# Fitting a minibinder to ribosomal protein eL31

The starting design is a 64-residue minibinder that lays two helices and an N-terminal loop against its target, large ribosomal subunit protein eL31 from the TACK group of archaea.

Target sequence: MEERLLVIPLKRAYYYTRWRRVEKAVKLLKEKVAKHMKAKEVKLSTAVNEALWSRGAQKPPRRLEVKAVKDEDGVVWVRLQSEETS

Starting binder sequence: HEDDPSLDEIIEMYREDVRVLARLLREAIREGSLRGIREVRDEARRIHNIFVDLLRDWIRDNFQ

Co-folded model of the target and the binder:
Amino acid sequence: MEERLLVIPLKRAYYYTRWRRVEKAVKLLKEKVAKHMKAKEVKLSTAVNEALWSRGAQKPPRRLEVKAVKDEDGVVWVRLQSEETS
Amino acid sequence: HEDDPSLDEIIEMYREDVRVLARLLREAIREGSLRGIREVRDEARRIHNIFVDLLRDWIRDNFQ
């Protein structure tokens, strides 16, 4: 089991039309985490999804501070770093 | 920077954006929505400016 604290930039999502920004932010987050962790599959916690959508479909955060935990099957679960402290 | 897109990514993002804009423009025209047409126009300007900026940065970084 492997665990990392990551800060994932999501600014590139804003290069897409505003109606697709959060969708692209989700994809971008998964891609960058998969690269960092060499994951077969990336899953996002409910809190992460809520953070991405919290300001509506057109205003995802420009970066997200996450904790990525890779299990022995190569699946990575992504949680907010802030989830544990408040 | 890992945030800097490759030339292929710049082109592909722009192609995808234009495809979405064209679809939404056709829908707005079909609905007779002047507001919808103006929104697509405004977003098209933003997307074009992003493309130009990304291409300029790529040229600066790769031809010097």
């Amino acid at each position: 089991m492997e665990e990392r604290l990551l800060v994932i930039p999501l600014k590139r999502a804003y290069y897409y039309t505003r109606w697709r920004r959060v969708e692209k932010a989700v994809k971008l987050l998964k891609e960058k985490v998969a690269k960092h962790m060499k994951a077969k599959e990336v899953k996002l916690s409910t809190a992460v999804n809520e953070a991405l959508w919290s300001r509506g479909a057109q205003k995802p955060p420009r970066r997200l501070e996450v904790k990525a935990v890779k299990d022995e099957d190569g699946v990575v679960w992504v949680r907010l770093q802030s989830e544990e402290t408040s | 920077h890992e945030d800097d897109p490759s030339l292929d990514e710049i082109i592909e993002m722009y192609r995808e954006d234009v495809r979405v804009l064209a679809r939404l423009l056709r829908e707005a025209i079909r609905e007779g929505s002047l507001r919808g047409i103006r929104e697509v126009r405004d977003e098209a300007r933003r997307i074009h400016n992003i493309f130009v900026d990304l291409l300029r940065d790529w040229i600066r970084d790769n031809f010097q």

The interface centres on the target loop from Tyr16 to Arg20. On binder helix 1, Met13, Glu16 and Asp17 rest against target Tyr16, while Leu24 meets target Trp19. From helix 2, binder Glu43 and Arg46 hydrogen-bond to the target backbone, and binder Ile50 and Leu54 cover target Tyr15.

Every structure and binding verdict here comes from computation, not experiment. Each round makes substitutions in the best binder so far, called the reference.

## Around the target's central loop

What is your verdict on Leu24 to Ile with Glu43 to Leu: a help, a hindrance, or neither for binding? A large predicted hindrance, with no reliable placement of the binder. In the reference, both positions touch target Trp19, and binder Glu43 hydrogen-bonds to the backbone of target Arg18. A leucine side chain cannot make that bond, which may contribute.

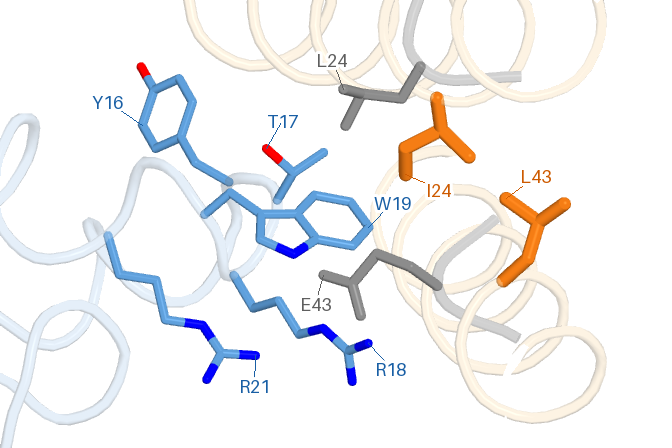
Glu43 to Leu and Leu24 to Ile are overlaid on the reference pose, with old side chains gray, new ones orange, and target residues, including Arg18 and Trp19, blue. Here and below, any dashes link polar atoms that lie close in one sampled model; the text goes by what most predictions agree on, which may be fewer bonds.

Does Leu24 to Ile with Arg46 to Glu weaken or strengthen binding? It greatly weakens predicted binding, leaving the pose uncertain. Binder Arg46 lies near target Arg21, so reversing its charge looks attractive. However, it also donates hydrogen bonds to the backbone of target Tyr14 and Tyr16, which glutamate cannot do. Ile24 in the binder remains a suspect too.

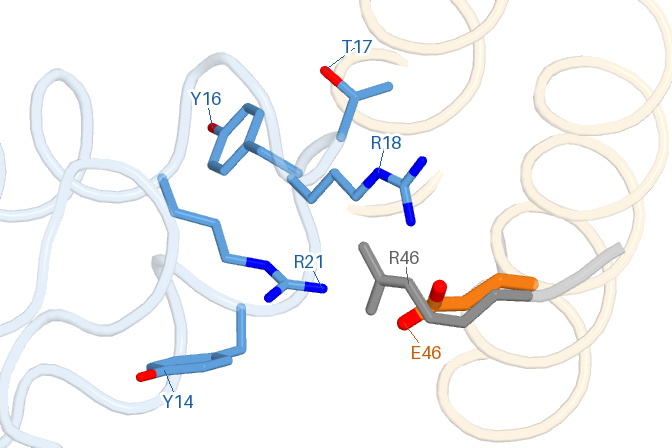
Arg46 to Glu is overlaid on the reference pose near target Tyr14, Tyr16 and Arg21.

If you tried Met13 to Phe, Asp17 to Asn and Leu54 to Trp, what would you anticipate? A steep predicted decline, without a dependable pose. Binder Met13 and Leu54 both lean on target Tyr15, so rigid aromatic replacements may crowd it.

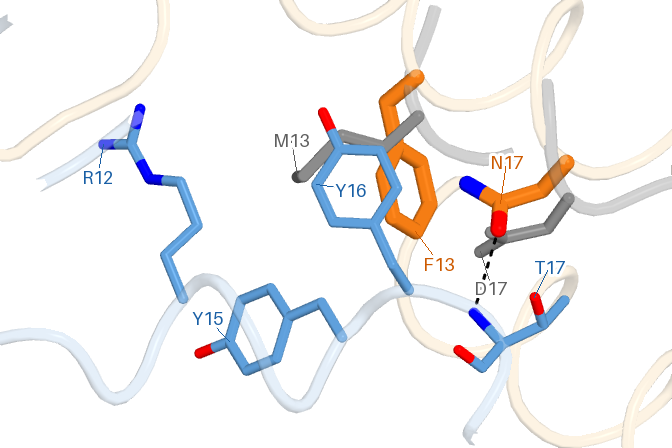
Asp17 to Asn and Met13 to Phe appear beside target Arg12, Tyr15, Tyr16 and Thr17.

## Helix 1 and the target's basic side chains

Is Glu16 to Asp with Leu24 to Tyr a help, a hindrance, or neither? A predicted help, and this variant becomes the reference. Binder Asp16 keeps the contact with target Tyr16 and the salt bridges to target Arg20 and Lys24. Binder Tyr24 still meets target Trp19. The partners are unchanged, so the cause is unclear, though a broader ring or a shorter, less flexible acid could fit better.

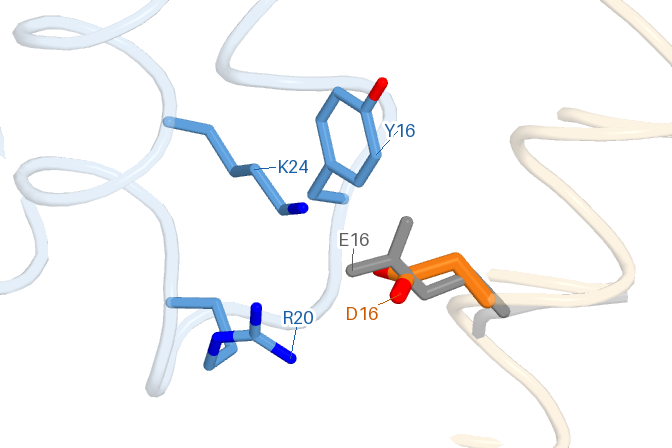
Glu16 to Asp is shown with target Tyr16, Arg20 and Lys24.

Do Asp4 to Ser, Glu9 to Lys and Ile47 to Val weaken or strengthen binding? They weaken it in the prediction. Lysine gives up the salt bridge to target Arg12, serine loses a glancing contact with that residue, and the smaller valine keeps target Thr17 but no longer reaches target Tyr16. Binder Asp3 also leaves target Pro9. Charge and packing may both matter.

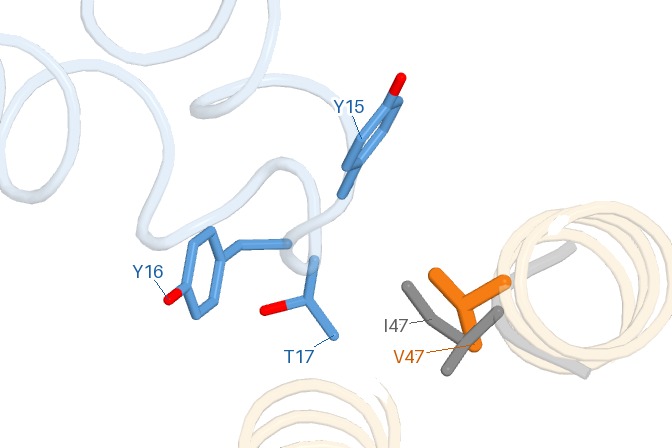
Ile47 to Val appears beside target Tyr15, Tyr16 and Thr17.

What would you expect from Glu9 to Lys with Asp17 to Pro? A decline in modelled binding. The bridge to target Arg12 and the contact with target Pro9 disappear again. Proline, which tends to disturb helices, retains contact with target Tyr16 but drops the hydrogen bond to the backbone of target Thr17. A new bond from binder Glu12 to target Tyr16 apparently cannot compensate.

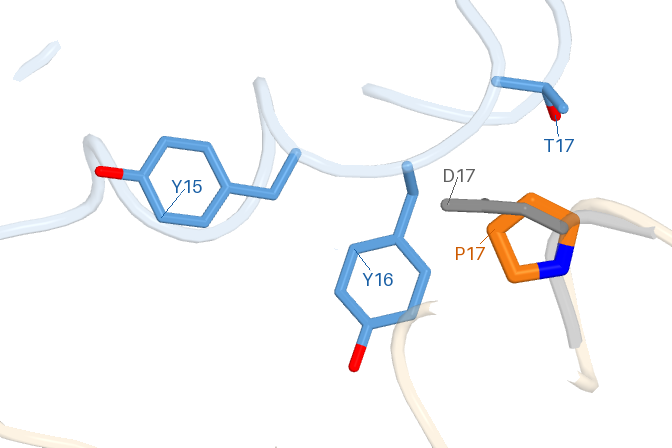
Asp17 to Pro is shown with target Tyr15, Tyr16 and Thr17.

How would you judge Asp4 to Tyr, Pro5 to Glu and Asp16 to Trp: help, hindrance, or neither? A major predicted hindrance, and no convincing complex emerges. Binder Asp4 and Pro5 only graze target Arg12, whereas binder Asp16 pairs with target Arg20 and Lys24. Replacing that acid with a bulky neutral ring is a plausible cause.

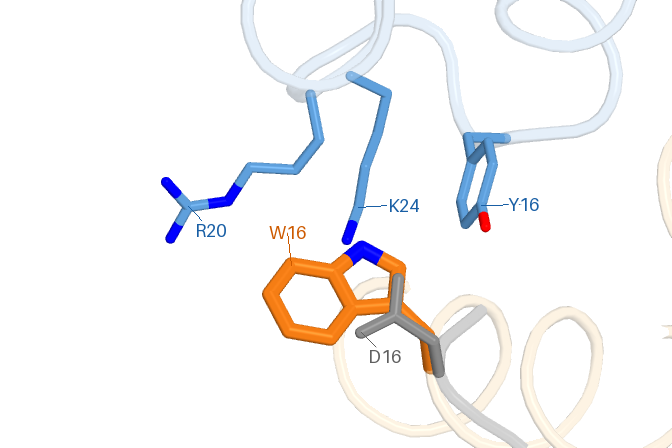
Asp16 to Trp appears among target Tyr16, Arg20 and Lys24.

## Both helices along the target backbone

Does Glu43 to Asp with Leu54 to Met weaken or strengthen binding? It sharply weakens computed binding, and the pose is unresolved. In the reference, binder Glu43 lies along target Thr17, Arg18 and Trp19, engaging both the backbone and the charge of the arginine. Aspartate may be too short to do all this, though methionine could also disturb packing on target Tyr15.

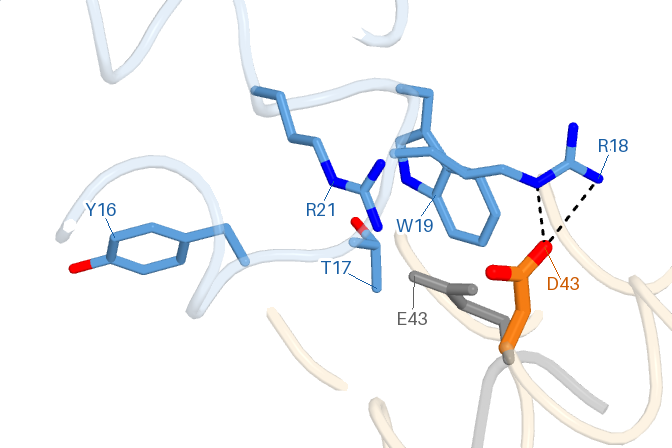
Glu43 to Asp is shown beside target Thr17, Arg18 and Trp19.

If you tried Val20 to Ala, Arg23 to Ser and Glu43 to Lys, what would follow? A large predicted decline, with no trustworthy placement. Serine removes a positive charge near target Arg20, but lysine adds one where glutamate pairs with target Arg18. Alanine also offers less surface than valine to target Thr17, Trp19 and Arg20. Those costs may outweigh any relief.

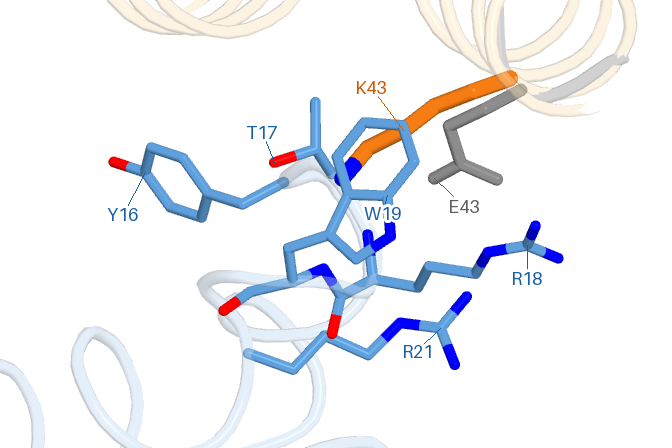
Glu43 to Lys is overlaid on the reference pose near target Arg18 and Arg21.

Would Glu9 to Asp, Val20 to Ile and Arg46 to Phe help, hinder, or do neither? They are predicted to hinder severely, leaving no reliable pose. The first two preserve side-chain character, but phenylalanine cannot reproduce arginine's bonds to the backbone of target Tyr14 and Tyr16, making it the likeliest suspect.

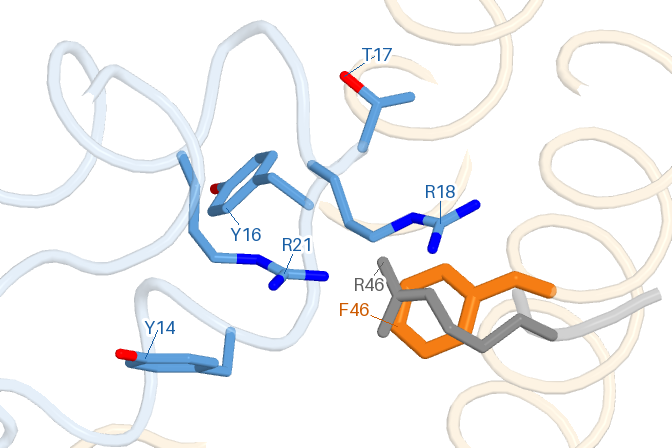
Arg46 to Phe appears with target Tyr14, Tyr16 and Arg21.

Does Val20 to Ile with Glu43 to Ala make binding weaker or stronger? Much weaker by prediction, with the binder's position in doubt. Alanine can form neither the hydrogen bond nor the salt bridge to target Arg18, and isoleucine may crowd the same target loop.

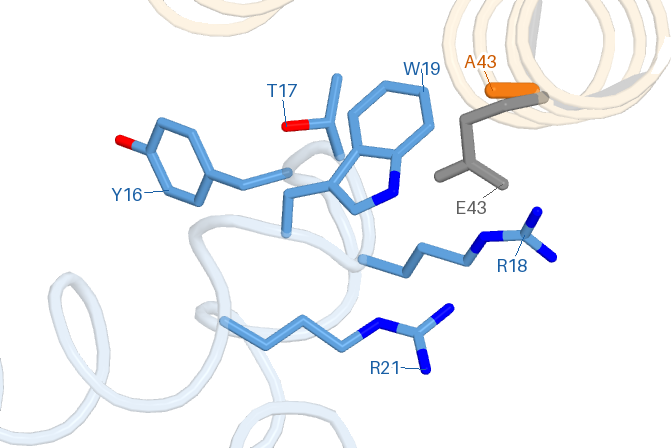
Glu43 to Ala is overlaid on the reference pose near target Thr17, Arg18 and Trp19.

What outcome would you anticipate from Glu9 to Arg with Leu54 to Met? A large drop in computed binding. Binder Arg9 gains a salt bridge to target Glu31 but places a positive charge beside target Arg12, the glutamate's former partner. Methionine still touches target Tyr15, so repulsion is the more visible explanation.

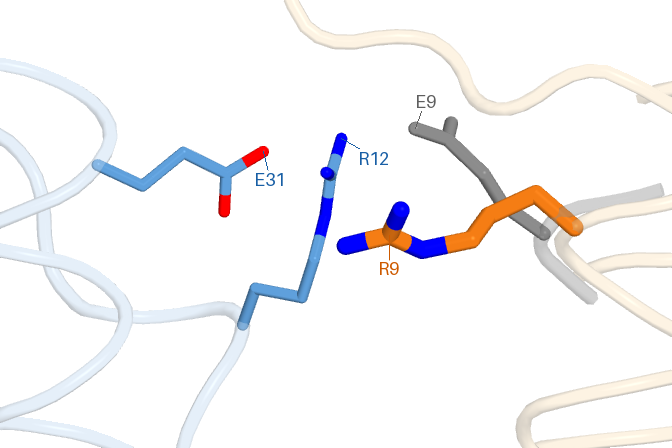
Glu9 to Arg is shown with target Arg12 and Glu31.

What is your verdict on Met13 to Trp, Asp17 to Trp and Glu43 to His? A severe predicted hindrance, without a credible complex. Binder Met13 nestles against target Arg12, Tyr15 and Tyr16, while the acids bond to the backbone of target Thr17 and Arg18. Rings probably fit poorly at such close quarters.

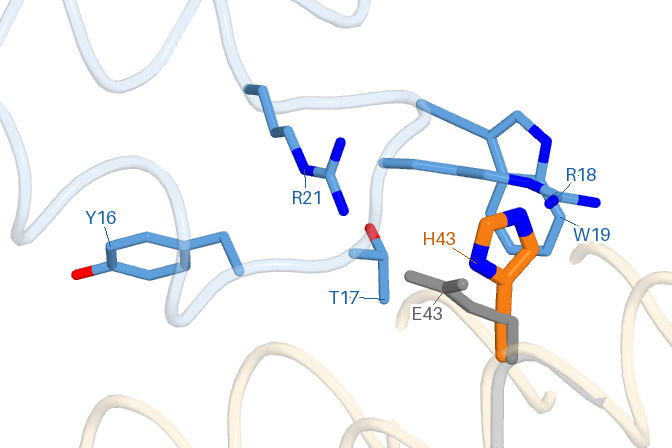
Glu43 to His is overlaid on the reference pose beside target Thr17, Arg18 and Trp19.

Does Arg15 to Leu with Asp17 to Asn weaken or strengthen binding? It strengthens predicted binding, and both substitutions enter the reference. Binder Asn17 keeps the backbone bond to target Thr17 and adds one to target Tyr15, plausibly because an amide both donates and accepts hydrogen bonds. Binder position 15 has no lasting target contact either way, though leucine could help indirectly. The same asparagine appears in the poorly ranked third round, so accompanying substitutions matter.

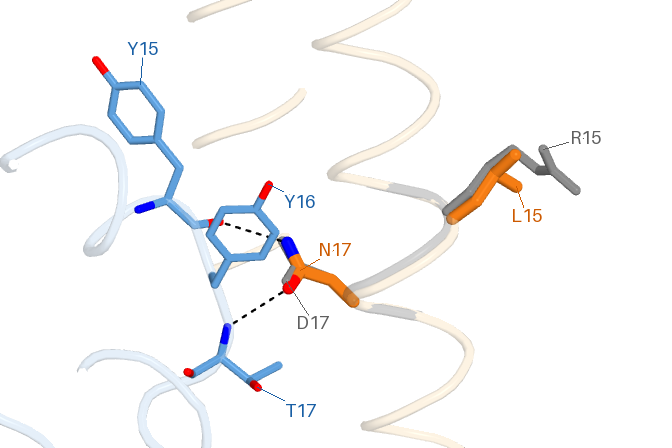
Asp17 to Asn and Arg15 to Leu appear with target Tyr15, Tyr16 and Thr17.

## The N-terminal loop and the helix faces

If you tried Asp4 to Pro, Pro5 to Leu and Arg23 to Glu, what would you expect? A predicted improvement, and all three pass into the reference. Binder Pro4 only skims target Arg12, but binder Leu5 now settles against target Arg12 and Tyr15, and binder Glu23 gains a salt bridge to target Arg20.

Nearby contacts shift too. Binder Glu2 takes over the contact with target Pro9 from binder Asp3 and the bridge to target Arg12 from binder Glu9, while binder Asp3 releases target Lys32. Packing and charge pairing could both contribute.

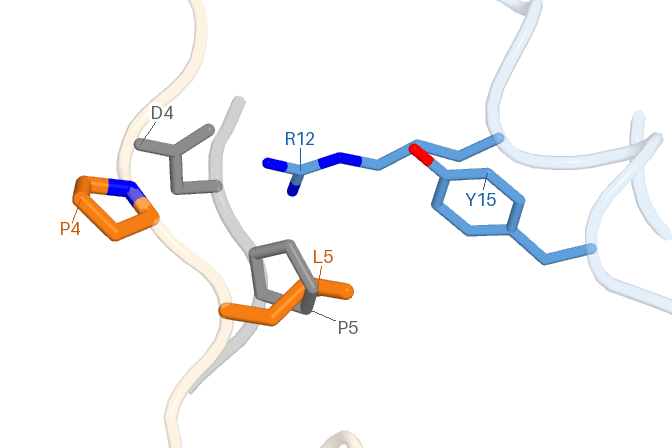
Pro5 to Leu and Asp4 to Pro are shown beside target Arg12 and Tyr15.

Is Tyr24 to Trp with Glu43 to Asp a help, a hindrance, or neither? A large computed hindrance. Tryptophan still meets target Trp19 but lacks tyrosine's hydrogen bond to target Arg20. Aspartate keeps the backbone bond to target Arg18 yet loses target Thr17. Binder Asp16 gains a bridge to target Arg20, but binder Glu23 and Glu39 lose their salt bridges and binder Leu21 leaves target Trp19, suggesting a wider loosening.

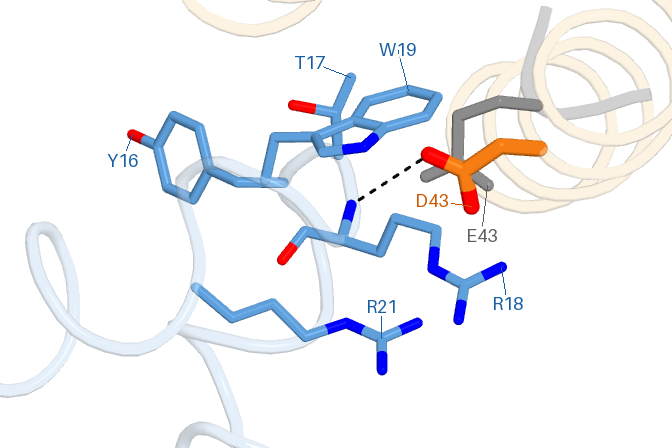
Glu43 to Asp appears against target Thr17, Arg18 and Trp19.

Does Glu23 to Asp with Ile50 to Phe weaken or strengthen binding? It weakens modelled binding. The shorter acid no longer reaches target Arg20. Phenylalanine stays on target Tyr15 but may displace its neighbours: binder Arg46 loses its bond to target Tyr14, and binder Ile47 leaves target Tyr16. New contacts with target Lys32 and Arg18 seem insufficient compensation.

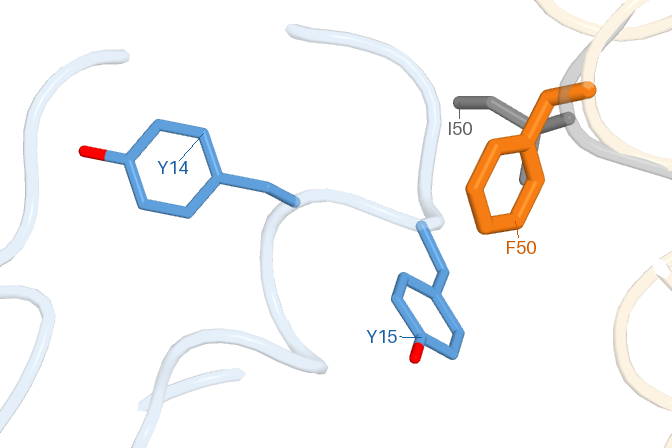
Ile50 to Phe is shown with target Tyr14 and Tyr15.

What would you anticipate from Glu2 to Thr with Glu43 to Asp? A predicted decline. Threonine gives up contact with target Pro9 and the bridges to target Arg12 and Lys32. Aspartate keeps the backbone bond and bridges to target Arg18 in place of binder Glu39, but loses target Thr17 and Trp19. Either set of losses could be responsible.

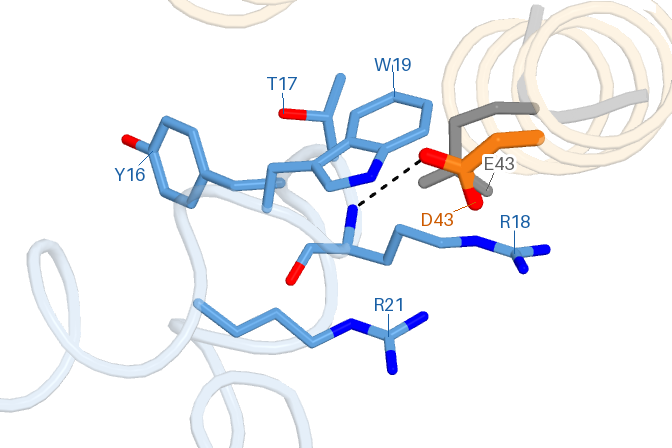
Glu43 to Asp is drawn near target Thr17, Arg18 and Trp19.

Would you call Leu5 to Trp with Asp16 to Met a help, a hindrance, or neither? A major predicted hindrance. Tryptophan keeps leucine's partners, while methionine touches target Tyr16 and Lys24 but forfeits the salt bridge to that lysine. Binder Glu2 also loses its bridge to target Lys32. Extra nonpolar surface appears a poor trade for these charge pairs.

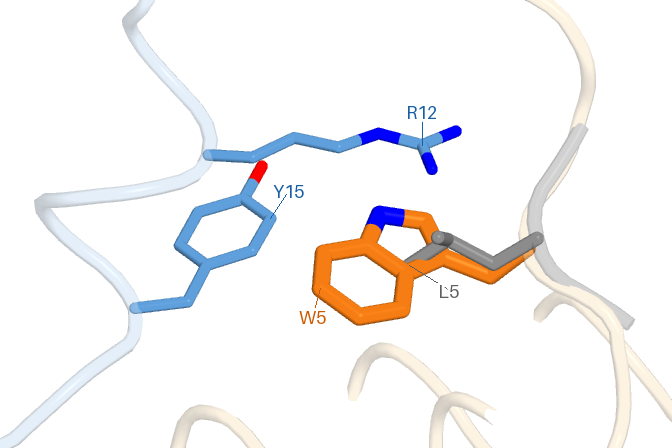
Leu5 to Trp appears beside target Arg12 and Tyr15.

## The whole interface

The best design comes from round fifteen and ranks far above the start in predicted binding, with a confidently modelled interface. It carries Asp4 to Pro, Pro5 to Leu, Arg15 to Leu, Glu16 to Asp, Asp17 to Asn, Arg23 to Glu and Leu24 to Tyr.

Final binder sequence: HEDPLSLDEIIEMYLDNVRVLAEYLREAIREGSLRGIREVRDEARRIHNIFVDLLRDWIRDNFQ

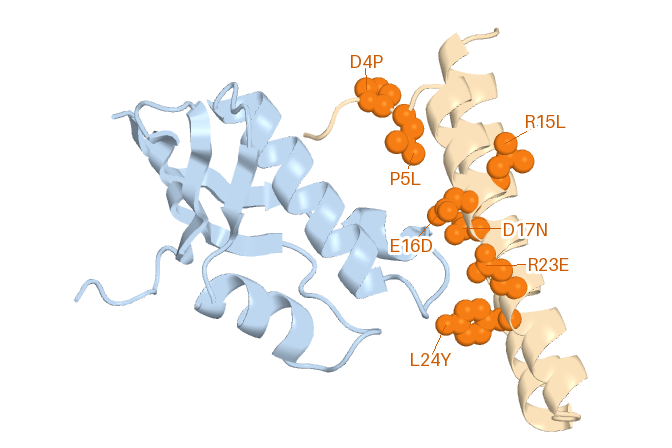
The final complex shows the target in pale blue and the binder in pale orange, with side chains that differ from the start as orange spheres.

Because every round combines substitutions, preferences at single positions are inferences. The predictions favor a binder that grips the target backbone from Tyr14 to Arg18 through an amide at binder position 17, glutamate at 43 and arginine at 46. Every variant replacing either of the last two fares worse, even with aspartate at 43.

Around that core, they favor acids facing the target's positive charges: binder Glu2 toward target Arg12 and Lys32, binder Asp16 toward target Lys24, binder Glu23 toward target Arg20, and binder Glu39 toward target Arg18. Moderately sized nonpolar side chains at binder positions 5, 13, 20, 21, 47, 50 and 54 cover the target's aromatic rings and Thr17, while tyrosine at binder position 24 supplies both packing and a hydrogen bond.

The predictions argue against positive charges at binder positions 9 and 43, proline at 17, a nonpolar residue at 16, shortened acids at 23 and 43, and bulky rings crowded around target Tyr15.